Editing a minibinder against UPF0178 protein MJA45_10760

The target is UPF0178 protein MJA45_10760 from Paenibacillaceae.

Target sequence: MTNKVIVDADACPVKPEIVRTASAFGIEVWMVASFDHRLAPAEGVKVIQVDRSDQSVDLYIANRIGKGDILVTQDFGLATIGLAKQAVVLSNRGQVYTDRTINFLLENRHEQAKKRRGGKHTKGPRPFTDEDRQRFQQTLTKVLKVLQENLQV

Starting binder sequence: DDEEEEYERLRRAMFRLIRRFERLEDSLDEDDYNIYRHIFRLLYSLLSNYKPFRGDPELYREMERLFRALQ

Folding the sequences together gives this model.
Amino acid sequence: MTNKVIVDADACPVKPEIVRTASAFGIEVWMVASFDHRLAPAEGVKVIQVDRSDQSVDLYIANRIGKGDILVTQDFGLATIGLAKQAVVLSNRGQVYTDRTINFLLENRHEQAKKRRGGKHTKGPRPFTDEDRQRFQQTLTKVLKVLQENLQV
Amino acid sequence: DDEEEEYERLRRAMFRLIRRFERLEDSLDEDDYNIYRHIFRLLYSLLSNYKPFRGDPELYREMERLFRALQ
Repeated sequence: MTNKVIVDADACPVKPEIVRTASAFGIEVWMVASFDHRLAPAEGVKVIQVDRSDQSVDLYIANRIGKGDILVTQDFGLATIGLAKQAVVLSNRGQVYTDRTINFLLENRHEQAKKRRGGKHTKGPRPFTDEDRQRFQQTLTKVLKVLQENLQV
Repeated sequence: DDEEEEYERLRRAMFRLIRRFERLEDSLDEDDYNIYRHIFRLLYSLLSNYKPFRGDPELYREMERLFRALQ
């Protein structure tokens, strides 16, 4: 069984980290992007370009996730699907999704919306940082080490 | 690996999200509605590609009701 790192690439700030890390483990990367977004080809990187319709990138990815793949996404729908298809799902900030994590993030959005309707101030999303980039690379490395160990022996 | 098992895992995830949406519906703003609508459309489109989908009228009826509410 050949696993891959599949990426929702349109808004992914960690593409270089994905490519470098995946290359070190010899795992293929699938970069899925909308039609008008061009990505440079690279060794070990499969660039997939889809229509700019409402869900085309997400639906392409959802149909192609396999068991044991690594999915990189910020989309809660894709994350839910990836987990149900038994993939490992990472955010762009290096968080590993679980069903509990997704439920928490959805609950946090709901609680923030209730506070805004009640006139309370809430925090917005924090900016993407170099620490987030480093955390992502460390998390992906850890995930790929586990995958590599499970395929050996 | 079994297409039927994968379908059931996805279906279960779908129904969990539907129950959450229904509990929270009165409290959701437009941005939250859009997130749930996106998730439901994606999951339903994916599930429709599985063989067990053809024999699952409960899912079809629930999604028809849900999409009407999400307009």

All structures and outcomes here are computed predictions, not measurements.

Trial 1. What does R9E/L24F do to the starting binder? Prediction: The modelled interaction gets much weaker. Originally, binder Arg9 hydrogen-bonds to target Gln86 and the Ala84 backbone, while binder Leu24 rests against target His110. The variant cannot be placed reliably, so its contacts are unknown. Reversing the charge at position 9 may be costly, but neither edit is tested alone.

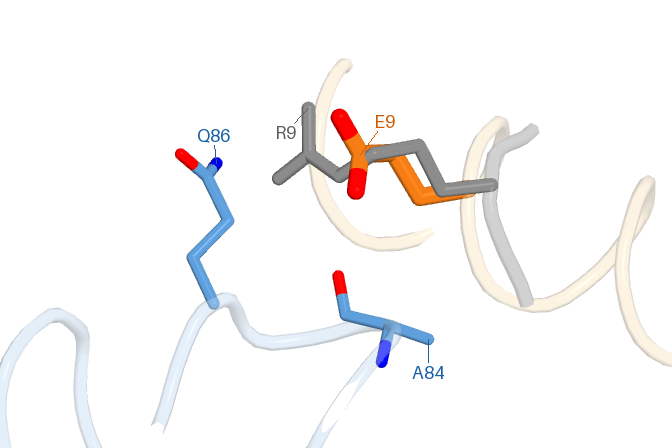
R9E beside target Ala84 and Gln86, with the old side chain gray, the new one orange and target residues blue. In every panel, a dashed line is a polar contact in that particular model; the text goes by what most predictions agree on, which may be fewer bonds.

Trial 2. How does H38L/S45T compare with the start, still the incumbent? Prediction: It scores below it. Binder His38 hydrogen-bonds to target Gln55, Asp58 and Asp75; leucine, with its nonpolar side chain, keeps only packing and a backbone bond with Gln55. Binder Thr45 meets target Leu59 just as serine does, so the lost polar contacts are the likelier cause.

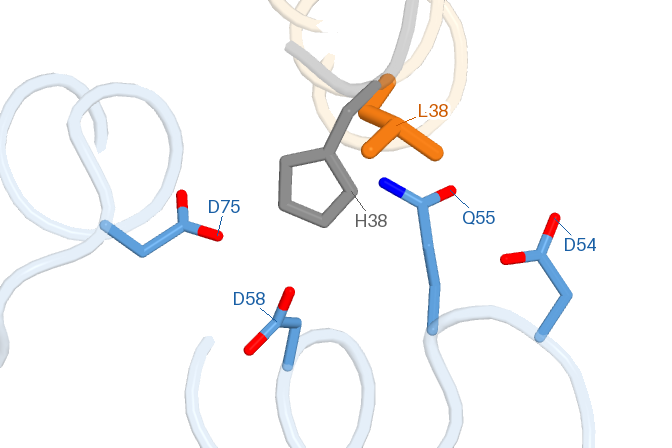
H38L with target Gln55, Asp58 and Asp75.

Trial 3. What follows from L42M/Y50F? Prediction: Modelled affinity decreases sharply. Binder Met42 retains most of leucine's packing but loses target Leu78, and binder Phe50 gives up tyrosine's glancing contact with target Lys85. Binder Asn49 also loses its hydrogen bond to target Asn63. These modest shifts do not readily explain so large a drop.

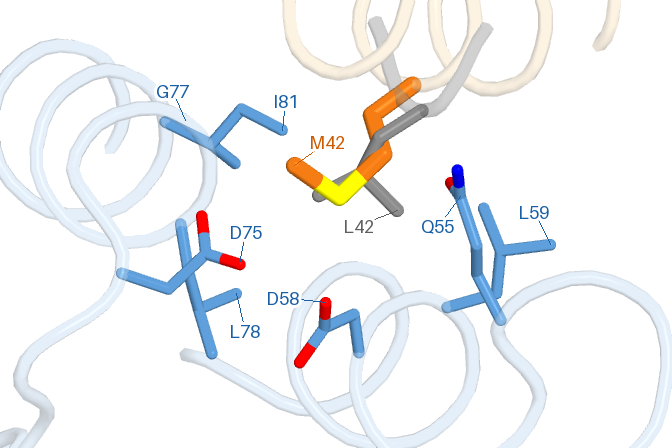
L42M among target Asp58, Leu59, Gly77, Leu78 and Ile81.

Trial 4. How does L10K/L28V fare? Prediction: It scores far below the incumbent. Binder Leu10 sits against target Ile81 and Ala84, whereas Leu28, in the binder's loop, only grazes the target. A charge beside that nonpolar patch is plausibly unfavorable, though the variant yields no dependable bound structure to check.

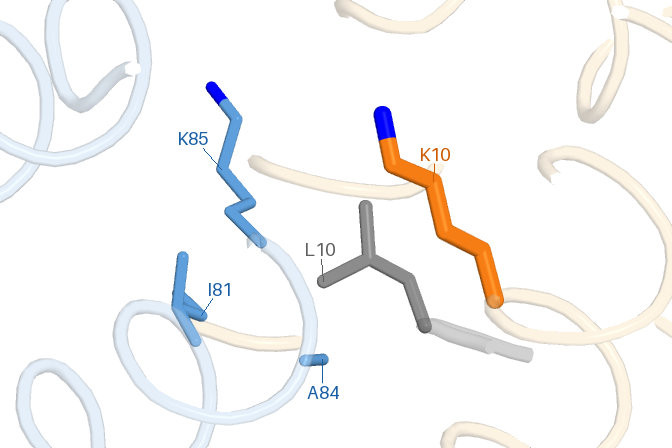
L10K, overlaid on the earlier design's pose, near target Ile81, Ala84 and Lys85.

Trial 5. What happens with R16K/L24Y? Prediction: The modelled interaction gets stronger, and this design becomes the incumbent. Binder Lys16 preserves the salt bridge to target Asp99. Binder Tyr24 keeps leucine's contact with target His110 and also reaches Glu107, adding packing and a hydrogen bond. The longer, hydroxyl-bearing side chain may account for the gain, although the edits are not separated.

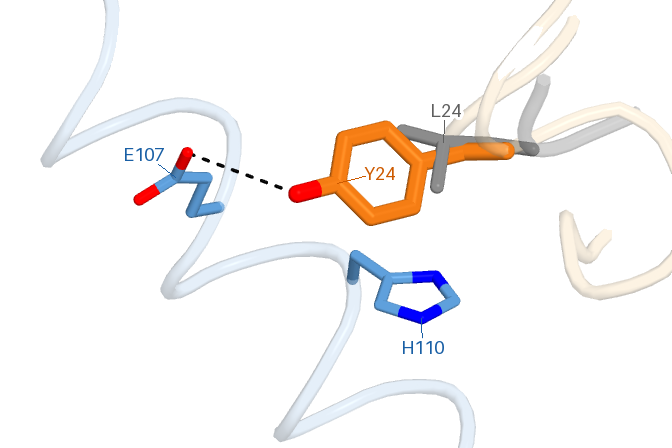
L24Y beside target Glu107 and His110.

Trial 6. Where does L46N/Y50D land? Prediction: Far below the new incumbent. Binder Leu46 lies against target Ala62, Asn63 and Ile81, and asparagine exchanges that packing for a hydrogen bond to target Lys85. Binder Asp50 finds no lasting partner. The new bond seems a poor substitute for nonpolar packing, though removing Tyr50 could matter too.

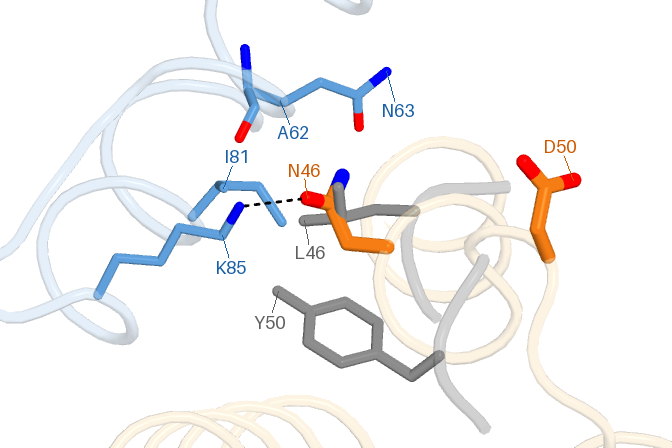
L46N/Y50D with target Ala62, Asn63, Ile81 and Lys85.

Trial 7. What is the effect of R20F/S27D/I35F? Prediction: Computed affinity increases, and all three edits carry forward. Binder Phe20 gives up arginine's salt bridge and hydrogen bond but lies across target Asn103, Leu106 and Glu107. Binder Phe35 adds target Phe76 and Leu106 to isoleucine's contact with Arg109, while binder Asp27 retains a backbone hydrogen bond with target Arg117. Aromatic packing around Leu106 may outweigh the lost polar bonds.

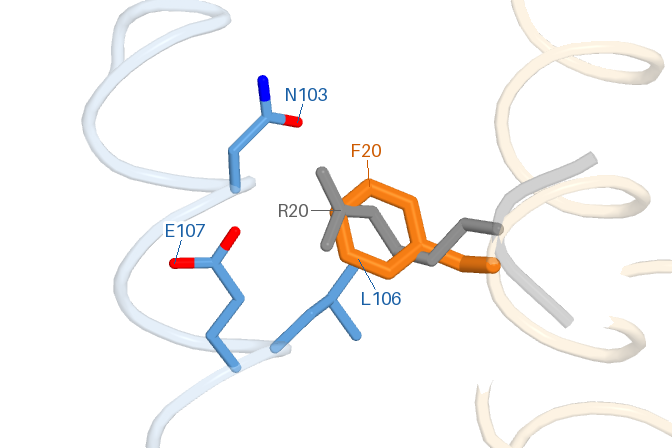
R20F against target Asn103, Leu106 and Glu107.

Trial 8. How does the binder respond to F20Y/Y36E/L42K? Prediction: Binding is expected to be much weaker. Binder Tyr20 keeps only target Leu106 from phenylalanine's contacts, and binder Glu36 loses tyrosine's hydrogen bond and packing with target His110. Binder Lys42 forms salt bridges to target Asp58 and Asp75 but leaves Leu59. The new charge pairs apparently cannot offset the combined losses.

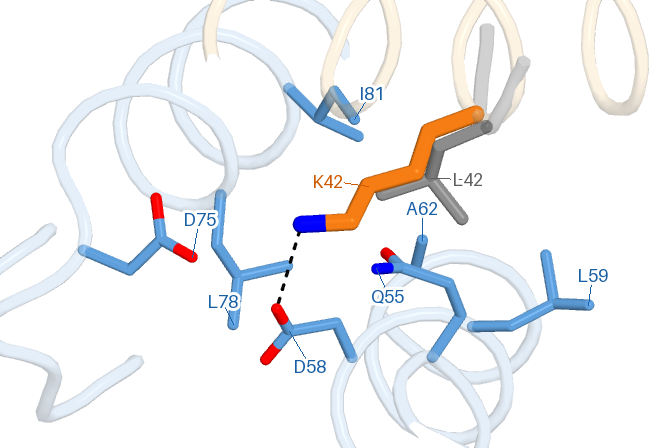
L42K near target Asp58, Leu59, Asp75 and Ile81.

Trial 9. What comes of I39T/L43F? Prediction: The pair scores above the incumbent and replaces it. Binder Thr39, smaller than isoleucine, stays on target Gly77 but releases Ile81. Binder Phe43 covers target Thr80 as well as Ile81, and binder Leu17 now reaches Thr80 too. Shrinking one side chain while enlarging its neighbor may improve the fit against this target helix.

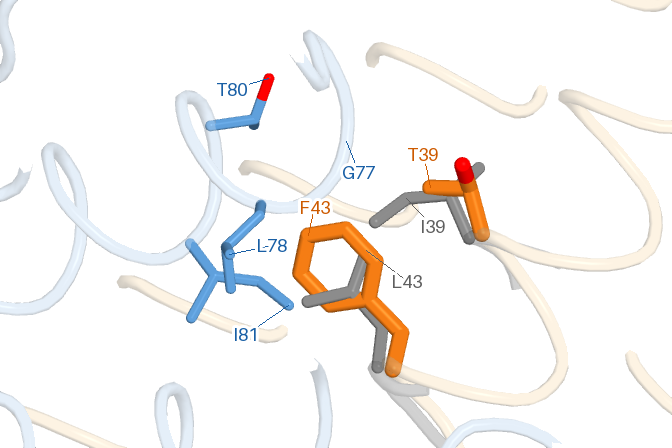
I39T/L43F beside target Gly77, Thr80 and Ile81.

Trial 10. How does L42Q/F43Y compare? Prediction: Modelled affinity is about the same, and the incumbent stays. Binder Gln42 hydrogen-bonds to target Asp58 and keeps Leu59, but loses leucine's packing against Asp58 and Ile81. Binder Tyr43 replaces packing against target Thr80 with a hydrogen bond. Polar gains may roughly balance packing losses.

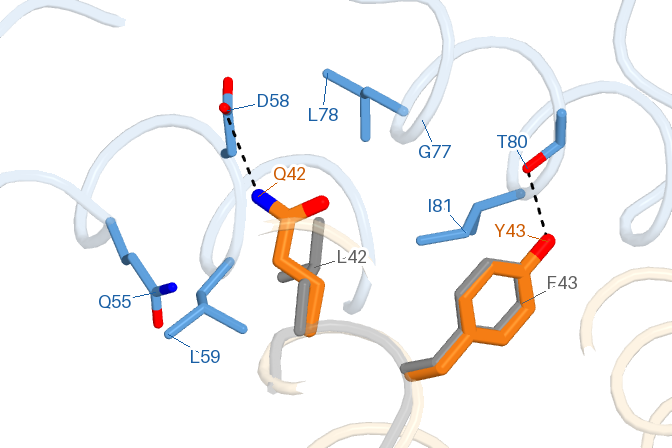
L42Q/F43Y with target Asp58, Leu59, Thr80 and Ile81.

Trial 11. What does Y24E/L42K do? Prediction: The modelled interaction gets weaker. Binder Glu24 still touches target His110 and pairs with Lys114, while binder Lys42 again pairs with target Asp58 and Asp75, this time losing Ile81. Binder Asp32 also parts from target His110. Stripping water from the added charges may cost more than their salt bridges return.

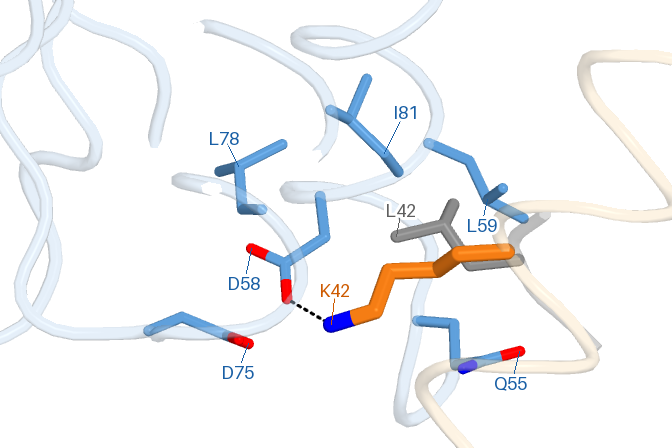
L42K among target Asp58, Leu59, Asp75 and Ile81.

Trial 12. What about D27N/F43Y? Prediction: It scores about level with the incumbent and is not kept. Binder Asn27 hydrogen-bonds to target Arg117 but lacks aspartate's contact with Lys114. Binder Tyr43 again bonds to target Thr80 while resting on Ile81, suggesting that either aromatic ring suits this spot.

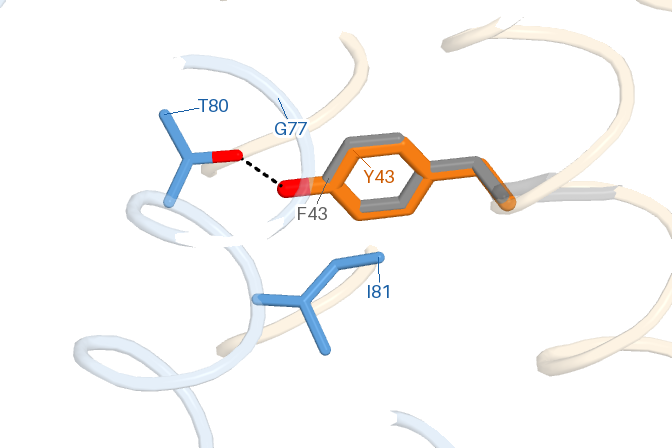
F43Y near target Gly77, Thr80 and Ile81.

Trial 13. How does A13K/H38D turn out? Prediction: Computed binding is essentially unchanged, so the incumbent remains. Where binder Ala13 hardly reaches the target, lysine lies along target Thr80, Leu83 and Ala84 and forms a salt bridge to Asp99. Binder Asp38 loses histidine's side-chain hydrogen bonds to target Gln55 and Asp58. A gain and a loss may cancel, or both may be small.

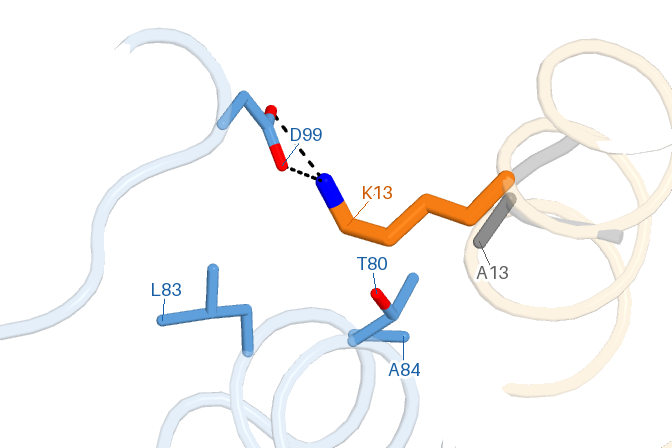
A13K with target Thr80, Leu83, Ala84 and Asp99.

Trial 14. What results from E6M/F20N/S45L? Prediction: Expected affinity decreases. Binder Met6 and Leu45 keep their predecessors' partners, target Lys85 and Leu59. Binder Asn20, however, only brushes target Leu106 and His110, in place of phenylalanine's broad contact. Losing the ring is the most apparent explanation, though it is not isolated.

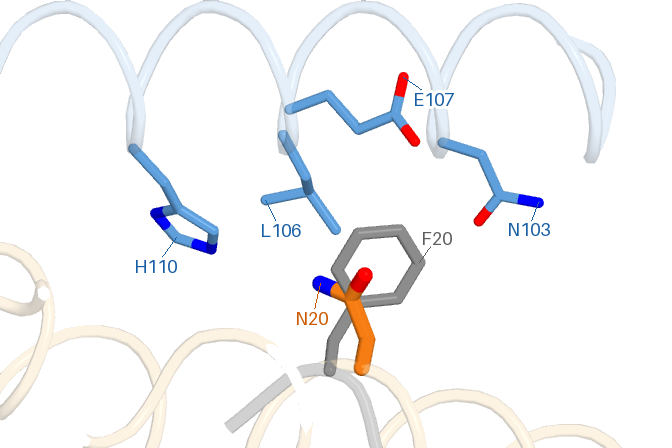
F20N beside target Asn103, Leu106, Glu107 and His110.

Trial 15. Where does D32A/T39G stand? Prediction: Modelled binding is far weaker. Alanine removes binder Asp32's salt bridge to target Arg109 and its hydrogen bond to His110. Glycine removes binder Thr39's contact with target Gly77 and may also loosen the binder's second helix. Either edit could contribute.

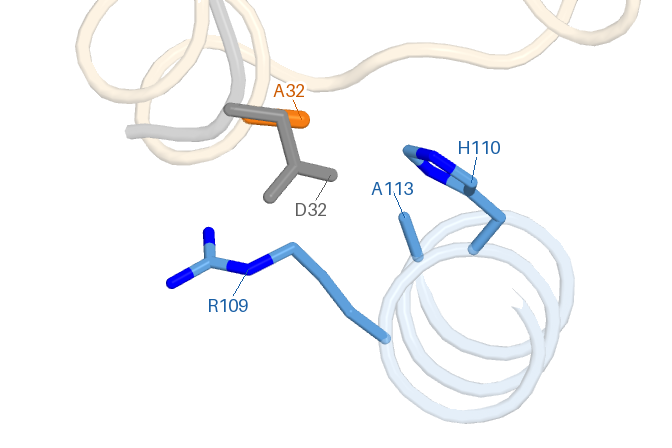
D32A near target Arg109, His110 and Ala113.

Trial 16. What happens with D1S/D31N/L42M? Prediction: Computed affinity holds about steady, leaving the incumbent in place. Binder Ser1 has no stable partner, and binder Asn31 makes a backbone hydrogen bond with target Arg109. Binder Met42 keeps target Asp58 and Ile81, gains Leu78, and loses Gln55 and Leu59. Methionine seems tolerable here, so the drop in trial 3 may reflect Y50F or the different surrounding sequence.

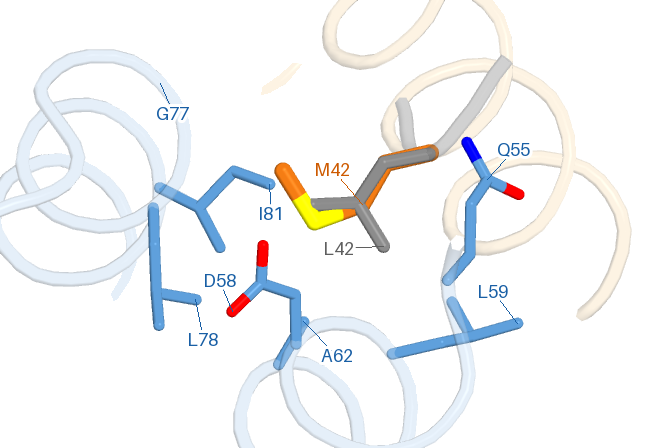
L42M with target Asp58, Leu59, Leu78 and Ile81.

The best design overall comes from trial 9. It carries R16K/R20F/L24Y/S27D/I35F/I39T/L43F, scores far above the start and has a confidently predicted interface.

Final binder sequence: DDEEEEYERLRRAMFKLIRFFERYEDDLDEDDYNFYRHTFRLFYSLLSNYKPFRGDPELYREMERLFRALQ

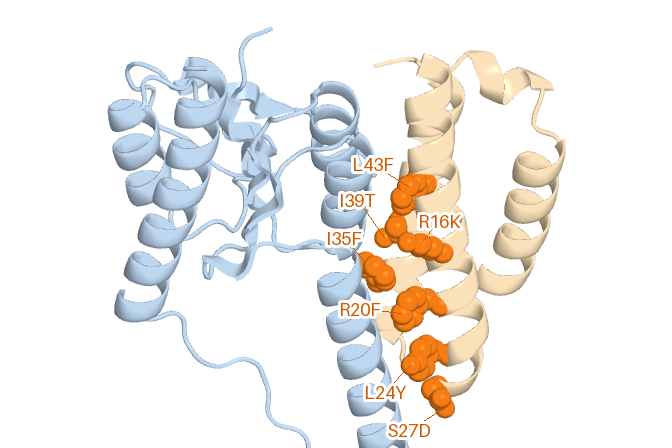
The final complex, with the target pale blue, the binder pale orange and side chains that differ from the start as orange spheres.

What does this target want from a binder? The predictions favor broad packing from two helices. Nonpolar binder Leu10, Leu42, Phe43 and Leu46 surround target Ile81, with compact binder Thr39 against target Gly77. Aromatic binder Phe20 and Phe35 cover target Leu106, while binder Tyr24 and Tyr36 meet target His110. Favored designs also retain polar links from binder Arg9, Asp32 and His38 to target Gln86, Arg109 and Gln55, respectively.

In the combinations tried, the binder tolerates tyrosine at 43, methionine or glutamine at 42, and aspartate at 38. The predictions disfavor designs with lysine at 10 or 42, glutamate at 9 or 36, asparagine at 20 or 46, leucine at 38, stripped-down side chains at 32 and 39, or a replacement for Tyr50. Because the edits come in groups, these preferences are inferences, but together they favor preserving close packing over trading it for extra salt bridges.